# Mutating a minibinder against an Actinomycetes alpha/beta hydrolase

Target, an alpha/beta hydrolase from Actinomycetes: MHYLTVPGYTGSGPDHWQTHLENTFEGFSRVVQEDWEDVDRGRWVDTLDAAVRGTDDEVFLIGHSCGSVTLAQWAATRWDSRVVGGLLVAPADVDAAGALAAIRSQAPLPTVALPLKTHLVVSDNDPHLSLERGLALAEAWGSSVEVISGGGHFATLDGFGPWSHVAGLIERLSGNALETTPGRVPLAQ

Starting minibinder: MEEDHVEIRLMKDGRLLFIAVFRDPDAAERFARRARERLGREVRIDRFPVPPYPDGDDVDDDDIDRYLEGAERIIRRFFRRRRR

Co-folded model of the target and the binder:
């Protein structure tokens, strides 16, 4: 099993929970966009598709924000049988009237059932995705849903740096135990 | 000692379809009791401790109603093909 993280607008910095996963566990790599501030729907989907095609193992996808949007858009239009599941954390509502101008170029969100088994994680206080909208997306996509009260946008500034829950969630969803990377201890220790 | 948060899992026909995670065990129990009343006996309700996450606001009854509306829609979506 290979795990691909799919970061959102502005990318995922060194303290982001996706970065912690990549630094802690074997078999994680990041889908790398050419420009993290240029959220072009077609290009972001193409980059994800190329990363999937470049993997010679089963793939589990792990999105956040605009990365979760890209994941859903890829699943709706490209689909590849090596991808066995996806975790979509807090997809950004790029269709919302109040959406950031920088992310509107990613519109529209898909409104069809996804052929990929997906799990959607949302909160009741995300400024970029209303709870009701997140639930409607999950209904349309055929996703299972997790609501975390007070989770915000699951960003580092919301307190979601080292997010121990997400590792156990990925193990349950993928059906595989995650293996800690040997020798990744900082020299300062 | 740090207290665990509570995860309420809603399952039907062996499928885990909806999860709500609460900081407050009393809010989790209120959600679970109302889910039992609203979703019927075919829905299994399980409770699990989970590691704490950053503090959030307390969940009130209006929030629980929003969660229950969502749970009902998701569960019905997965079982729309049921015979009548």
């Amino acid at each position: 099993m290979h795990y691909l993280t799919v970061p959102g607008y502005t990318g995922s910095g060194p303290d982001h929970w996706q970065t912690h996963l990549e630094n802690t566990f074997e078999g994680f790599s990041r889908v790398v966009q050419e420009d993290w501030e240029d959220v072009d729907r077609g290009r972001w989907v193409d980059t994800l598709d190329a990363a999937v095609r470049g993997t010679d193992d089963e793939v589990f996808l792990i999105g956040h924000s605009c990365g979760s949007v890209t994941l859903a858009q890829w699943a709706a239009t490209r689909w590849d049988s090596r991808v066995v599941g996806g975790l979509l954390v807090a997809p950004a509502d790029v269709d919302a009237a109040g959406a950031l101008a920088a992310i509107r170029s990613q519109a529209p969100l898909p409104t069809v059932a996804l052929p990929l088994k997906t799990h959607l994680v949302v909160s009741d206080n995300d400024p970029h995705l209303s709870l009701e909208r997140g639930l409607a997306l999950a209904e349309a996509w055929g996703s299972s849903v997790e609501v975390i009260s007070g989770g915000g946008h699951f960003a580092t500034l919301d307190g979601f740096g080292p997010w121990s829950h997400v590792a156990g969630l990925i193990e349950r969803l993928s059906g595989n135990a995650l293996e800690t990377t040997p020798g990744r201890v900082p020299l300062a220790q | 000692m740090e207290e665990d948060h509570v995860e309420i899992r809603l399952m039907k026909d062996g499928r885990l379809l909806f999860i709500a995670v609460f900081r407050d065990p009393d809010a989790a129990e209120r959600f679970a009791r109302r889910a039992r009343e609203r979703l019927g006996r075919e829905v299994r309700i399980d409770r699990f401790p989970v590691p704490p996450y950053p503090d959030g606001d307390d969940v009130d009854d209006d929030d629980i109603d929003r969660y229950l509306e969502g749970a009902e829609r998701i569960i019905r979506r997965f079982f729309r093909r049921r015979r009548r």

Every structure and outcome here is a computed prediction, untested by experiment.

## 1. P51K

How does P51K change predicted affinity relative to the starting design, the current lead?

Prediction: It falls sharply. The binder's loop residue Pro51 only grazes target Ser164, while lysine reaches target Gln189. Binder Val21 and Tyr53 lose hydrogen bonds to target Ser149, suggesting that proline's rigidity holds the loop in place.

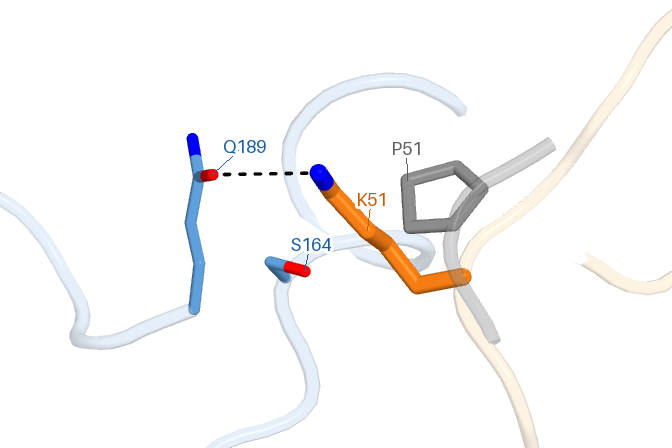
P51K near target Ser164 and Gln189, with the old side chain gray, the new one orange and target residues blue. These views use one predicted model apiece and draw its polar contacts as dashes; the text follows the consensus of the predictions, so the two can differ.

## 2. Y67K

Does Y67K cost any predicted binding?

Prediction: Yes, a great deal. Tyr67, on the binder's second helix, hydrogen-bonds to target Asp124 and rests against Leu131 and Val147. The mutant cannot be placed reliably, but lysine probably substitutes poorly for a broad ring on this hydrophobic patch.

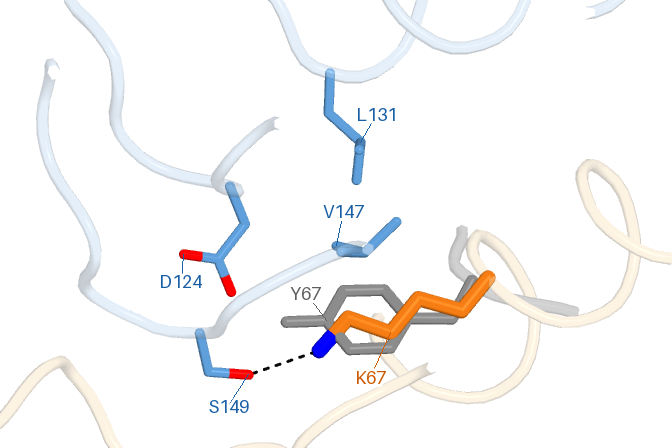
Y67K with target Asp124, Leu131, Val147 and Ser149.

## 3. G70Q

What is the computed verdict on G70Q?

Prediction: Strongly detrimental. Gly70, on the same binder helix, lightly brushes target Leu135. The mutant's binding position is uncertain; glutamine may simply be too large for the space.

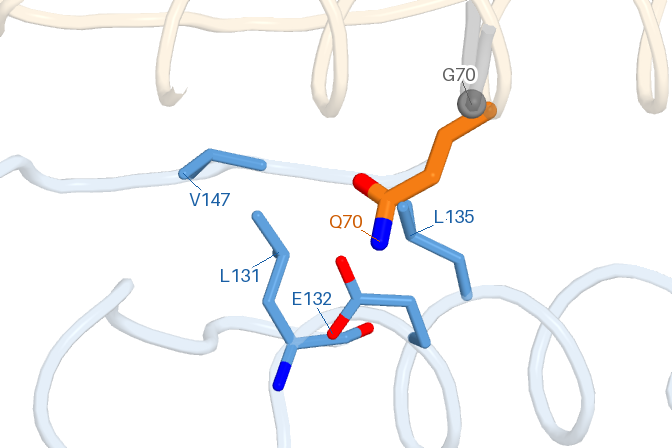
G70Q laid onto the earlier design's pose, with target Leu131, Glu132, Leu135 and Val147.

## 4. V21L

True or false: V21L boosts predicted affinity.

Prediction: False; it goes down. Val21, on the binder's second strand, touches target Glu146 and Ile148. Leucine keeps the backbone hydrogen bonds to target Val147 and Ser149 but loses Glu146, and binder Tyr53 loses packing against target Ser149 and Phe160. Leucine's shape may fit less well.

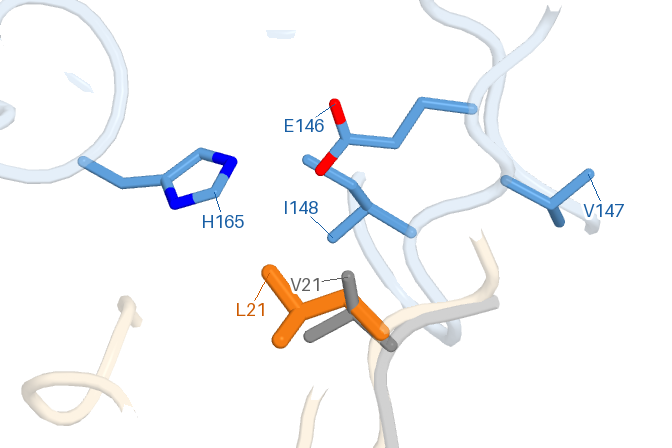
V21L with target Glu146, Val147, Ile148 and His165.

## 5. I74H

What happens to predicted affinity with I74H?

Prediction: It drops steeply. Ile74, on the binder's second helix, nestles against target Ala138, Glu139 and Val145. Histidine yields no dependable model of the complex, plausibly because a polar ring suits this largely nonpolar spot badly.

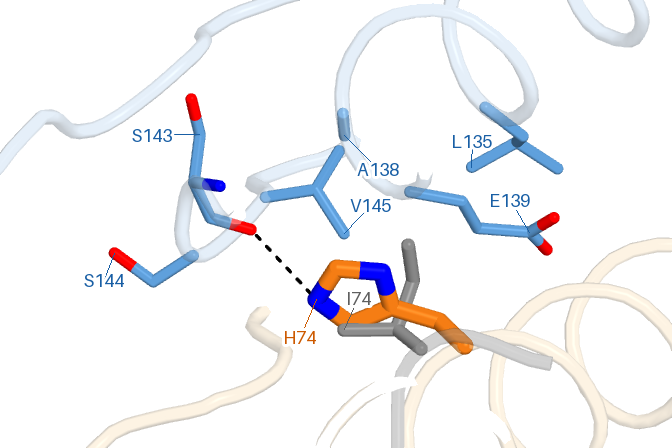
I74H with target Leu135, Ala138, Glu139 and Val145.

## 6. P54I

Does P54I cost anything in modelled binding?

Prediction: No, binding holds about level. The binder's loop trades proline's contact with target Gly159 for isoleucine's with Ile148 and Gly150. Binder Tyr53 loses its hold on target Ser149 but gains Trp163 and His165, so the changes may cancel. The current lead stays.

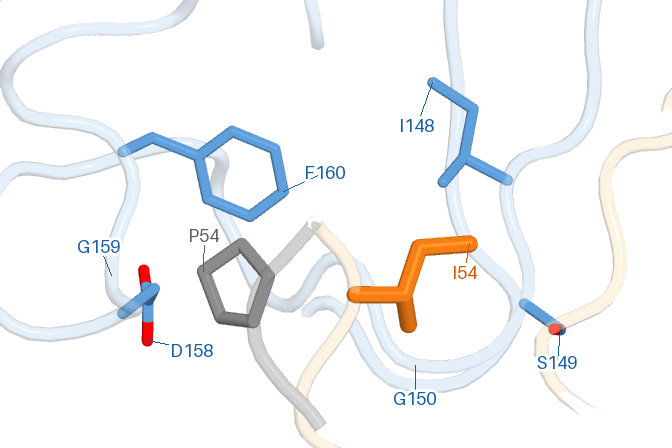
P54I with target Ile148, Gly150 and Gly159.

## 7. F78Y

What is the modelled verdict on F78Y?

Prediction: Detrimental. Phe78, late in the binder's second helix, lies against target Gly142 and Ser143, whereas tyrosine makes no lasting target contact. The added hydroxyl may be hard to accommodate.

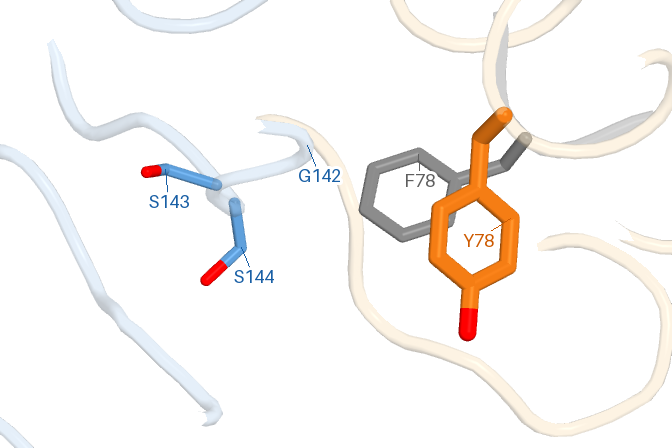
F78Y with target Gly142, Ser143 and Ser144.

## 8. F18M

True or false: F18M raises predicted affinity.

Prediction: False; it goes far down. Phe18, on the binder's second strand, covers target Val145 and Val147, but methionine reaches only Val145. Binder Leu17 also loses its backbone pairing with target Val145, so the ring likely helps seat the strand.

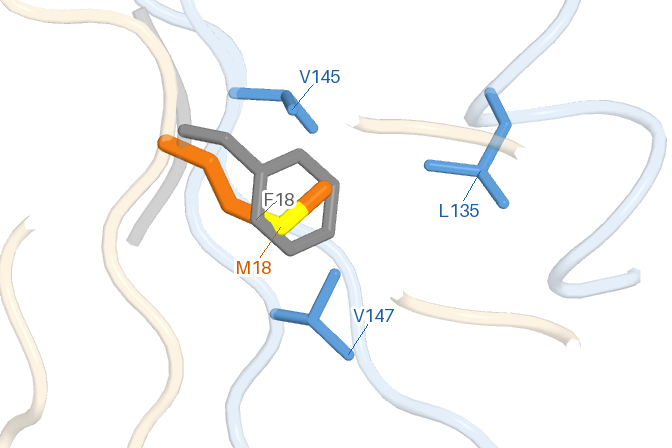
F18M with target Leu135, Val145 and Val147.

## 9. R23Q

How does predicted affinity respond to R23Q?

Prediction: It rises, and this mutant becomes the current lead. In this binder loop, arginine and glutamine alike only skim target Ser149, so the contacts do not explain the gain.

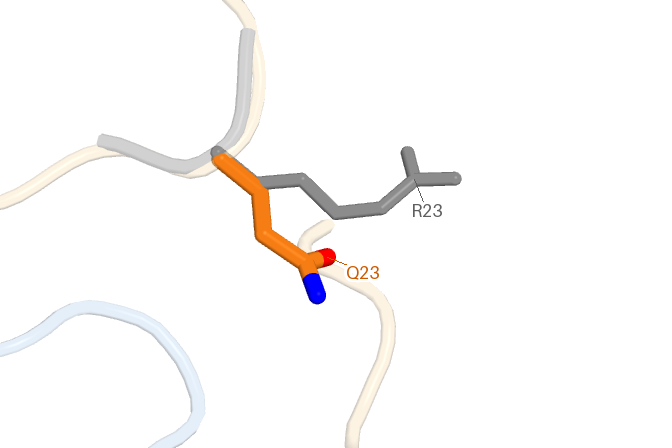
R23Q, with no target residue close enough to draw.

## 10. Y53F/R66K/I74V

Does Y53F/R66K/I74V cost any predicted binding?

Prediction: Yes, a large amount. In the binder, Phe53 still touches target Ile148 and Phe160 but lacks tyrosine's hydrogen bonds to Ser149. Lys66 loses arginine's salt bridge to target Glu132, and the smaller Val74 keeps only target Val145. Each conservative swap sheds something, and none can be blamed individually.

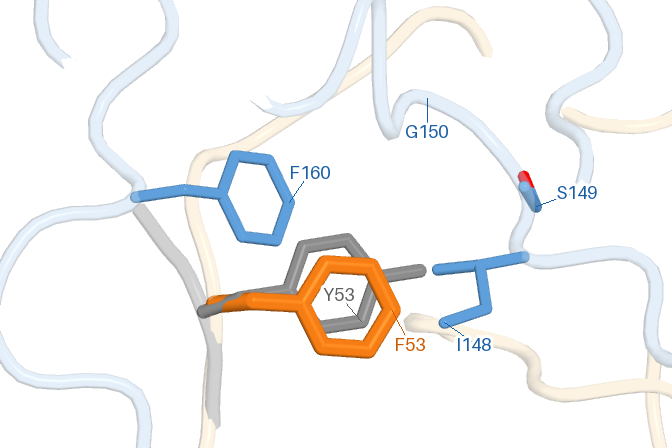
Y53F with target Ile148, Ser149, Gly150 and Phe160.

## 11. E7G

What is the computed verdict on E7G?

Prediction: Beneficial; it joins R23Q in the current lead. Glu7, on the binder's first strand, sits near the likewise negative target Glu146. Glycine makes no stable contact, so relief of repulsion is the likely reason. Other contacts shift too: binder Val50 gains target His165, while binder Leu16 loses target Arg172.

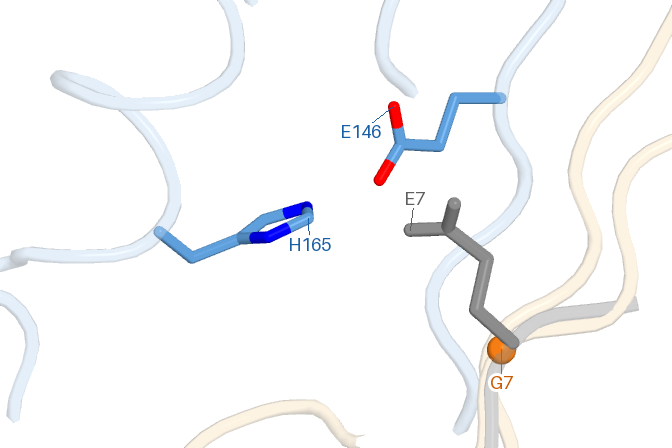
E7G with target Glu146 and His165.

## 12. I19R

True or false: I19R boosts predicted affinity.

Prediction: False; it declines. On the binder's second strand, arginine keeps isoleucine's backbone bonds to target Val145 and Val147 and adds a salt bridge to Glu146. It also approaches target Arg172, already near binder Arg9, and this crowding of positive charge may outweigh the bridge.

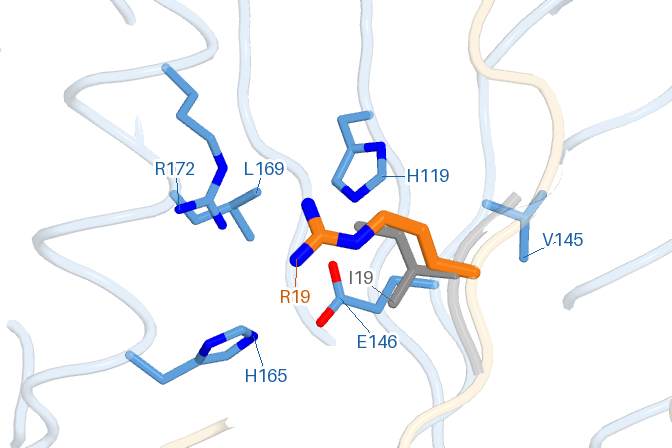
I19R with target Val145, Glu146 and Arg172.

## 13. V21I

What does V21I do to predicted affinity?

Prediction: It holds roughly steady, and the current lead is unchanged. Isoleucine preserves the binder valine's contacts, including target Glu146, and adds target His165. Since leucine fared worse, this strand position seems to prefer branching at the beta carbon.

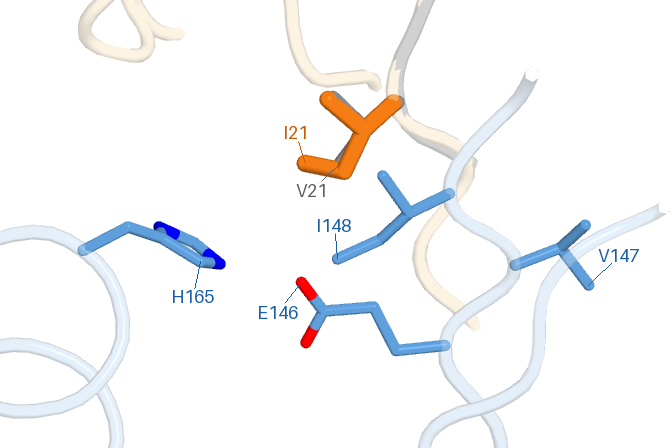
V21I with target Glu146, Val147, Ile148 and His165.

## 14. R38E

Does R38E cost anything in modelled binding?

Prediction: No appreciable cost, and no gain. Neither residue engages the target from the binder's first helix, which probably explains why reversing the charge matters little. The mutation is not kept.

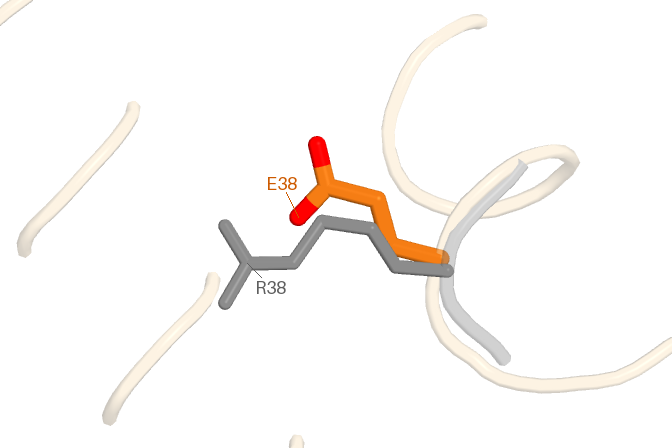
R38E, with no target residue near enough to show.

## 15. R9E/I19R/P54N

What is the modelled verdict on R9E/I19R/P54N?

Prediction: Beneficial; all three enter the current lead. Binder Glu9 turns a like-charge encounter with target Arg172 into a salt bridge. Binder Arg19 again bridges to target Glu146, still close to Arg172. Binder Asn54 replaces proline's Gly159 contact with hydrogen bonds to the target backbone at Gly150 and Asp158, and binder Gln23 now bonds to target Ser149.

I19R alone was unfavorable, so Glu9 may ease the crowded positive charge. Asn54 could also account for the gain, as neither R9E nor P54N is tried alone.

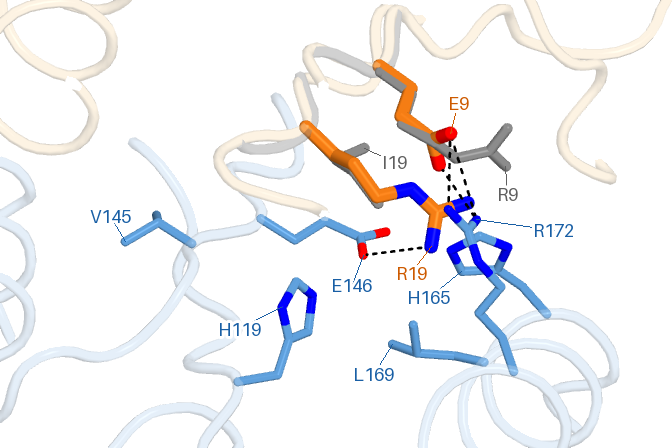
I19R and R9E with target Glu146, His165, Leu169 and Arg172.

## 16. R19K/Q23S/Y67N

True or false: R19K/Q23S/Y67N increases predicted affinity.

Prediction: False; it plunges. Binder Lys19 keeps the strand pairing but loses the salt bridge to target Glu146. Binder Ser23 lets go of target Ser149, and binder Asn67 retains target Val147 but not Asp124 or Leu131. Losing the tyrosine fits the Y67K result, though these mutations cannot be separated.

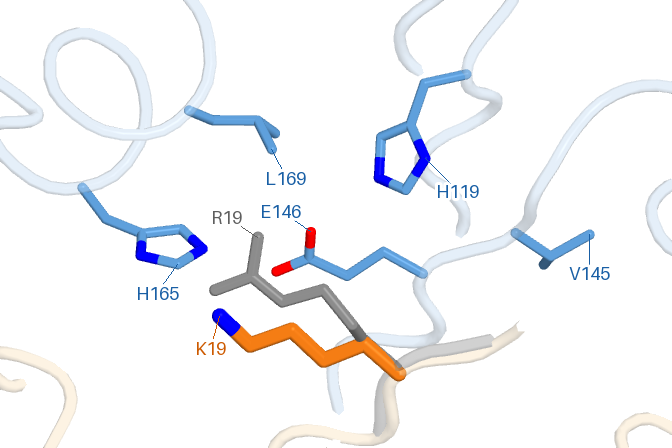
R19K with target His119, Val145 and Glu146.

## 17. D62A

How does D62A affect predicted affinity?

Prediction: It stays about the same, so the mutation is not adopted. Position 62, on the binder's second helix, has no persistent target contact with either residue. Elsewhere, binder Asp58 gains a hydrogen bond to target Ser149 and binder Arg80 loses its salt bridge to target Glu139.

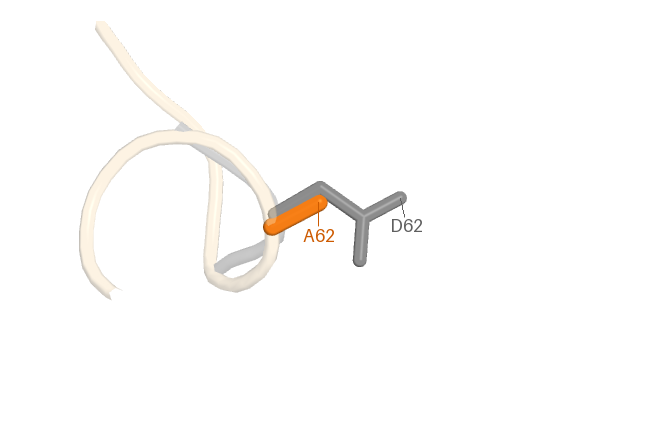
D62A, with no target residue within drawing range.

## What does this target want from a binder?

The best design is mutant 15, carrying E7G/R9E/I19R/R23Q/P54N. It is predicted to bind far better than the start, with a confidently modelled interface.

Final sequence: MEEDHVGIELMKDGRLLFRAVFQDPDAAERFARRARERLGREVRIDRFPVPPYNDGDDVDDDDIDRYLEGAERIIRRFFRRRRR

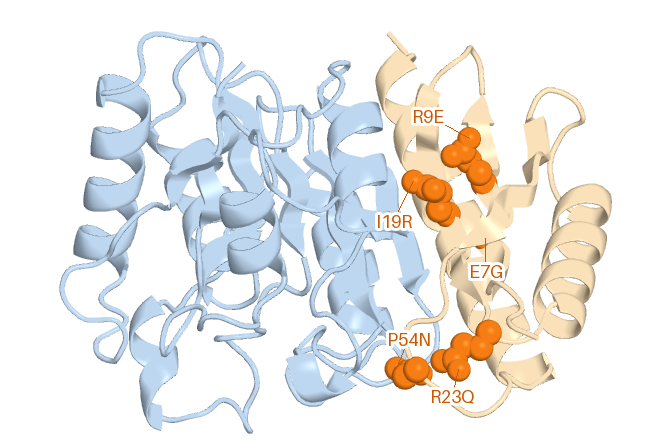
The final complex, with the target pale blue, the binder pale orange and side chains that differ from the start as orange spheres.

The predictions favor a binder strand that pairs, through Leu17, residue 19 and Val21, with the target backbone from Val145 to Ser149. They favor an aromatic ring at binder position 18 and valine or isoleucine at 21. The binder's second helix does best with Tyr67 spanning target Asp124, Leu131 and Val147, a tiny Gly70 and a hydrophobic Ile74. Phenylalanine beats tyrosine at 78, although its contact is absent from the final model.

Around this core, the models favor complementary charge: no acid at binder position 7 near target Glu146, and Arg19 only in the company of Glu9 and Asn54. Binder Arg66 pairs with target Glu132, and binder Arg73 and Arg80 with target Glu139. In the binder's loops, Pro51 is worth keeping, while Gln23, Tyr53 and Asn54 supply hydrogen bonds to target Ser149, Gly150 and Asp158.

The predictions argue against replacing the central rings, enlarging Gly70, making position 74 polar, or adding a salt bridge without checking which like charges lie beside it.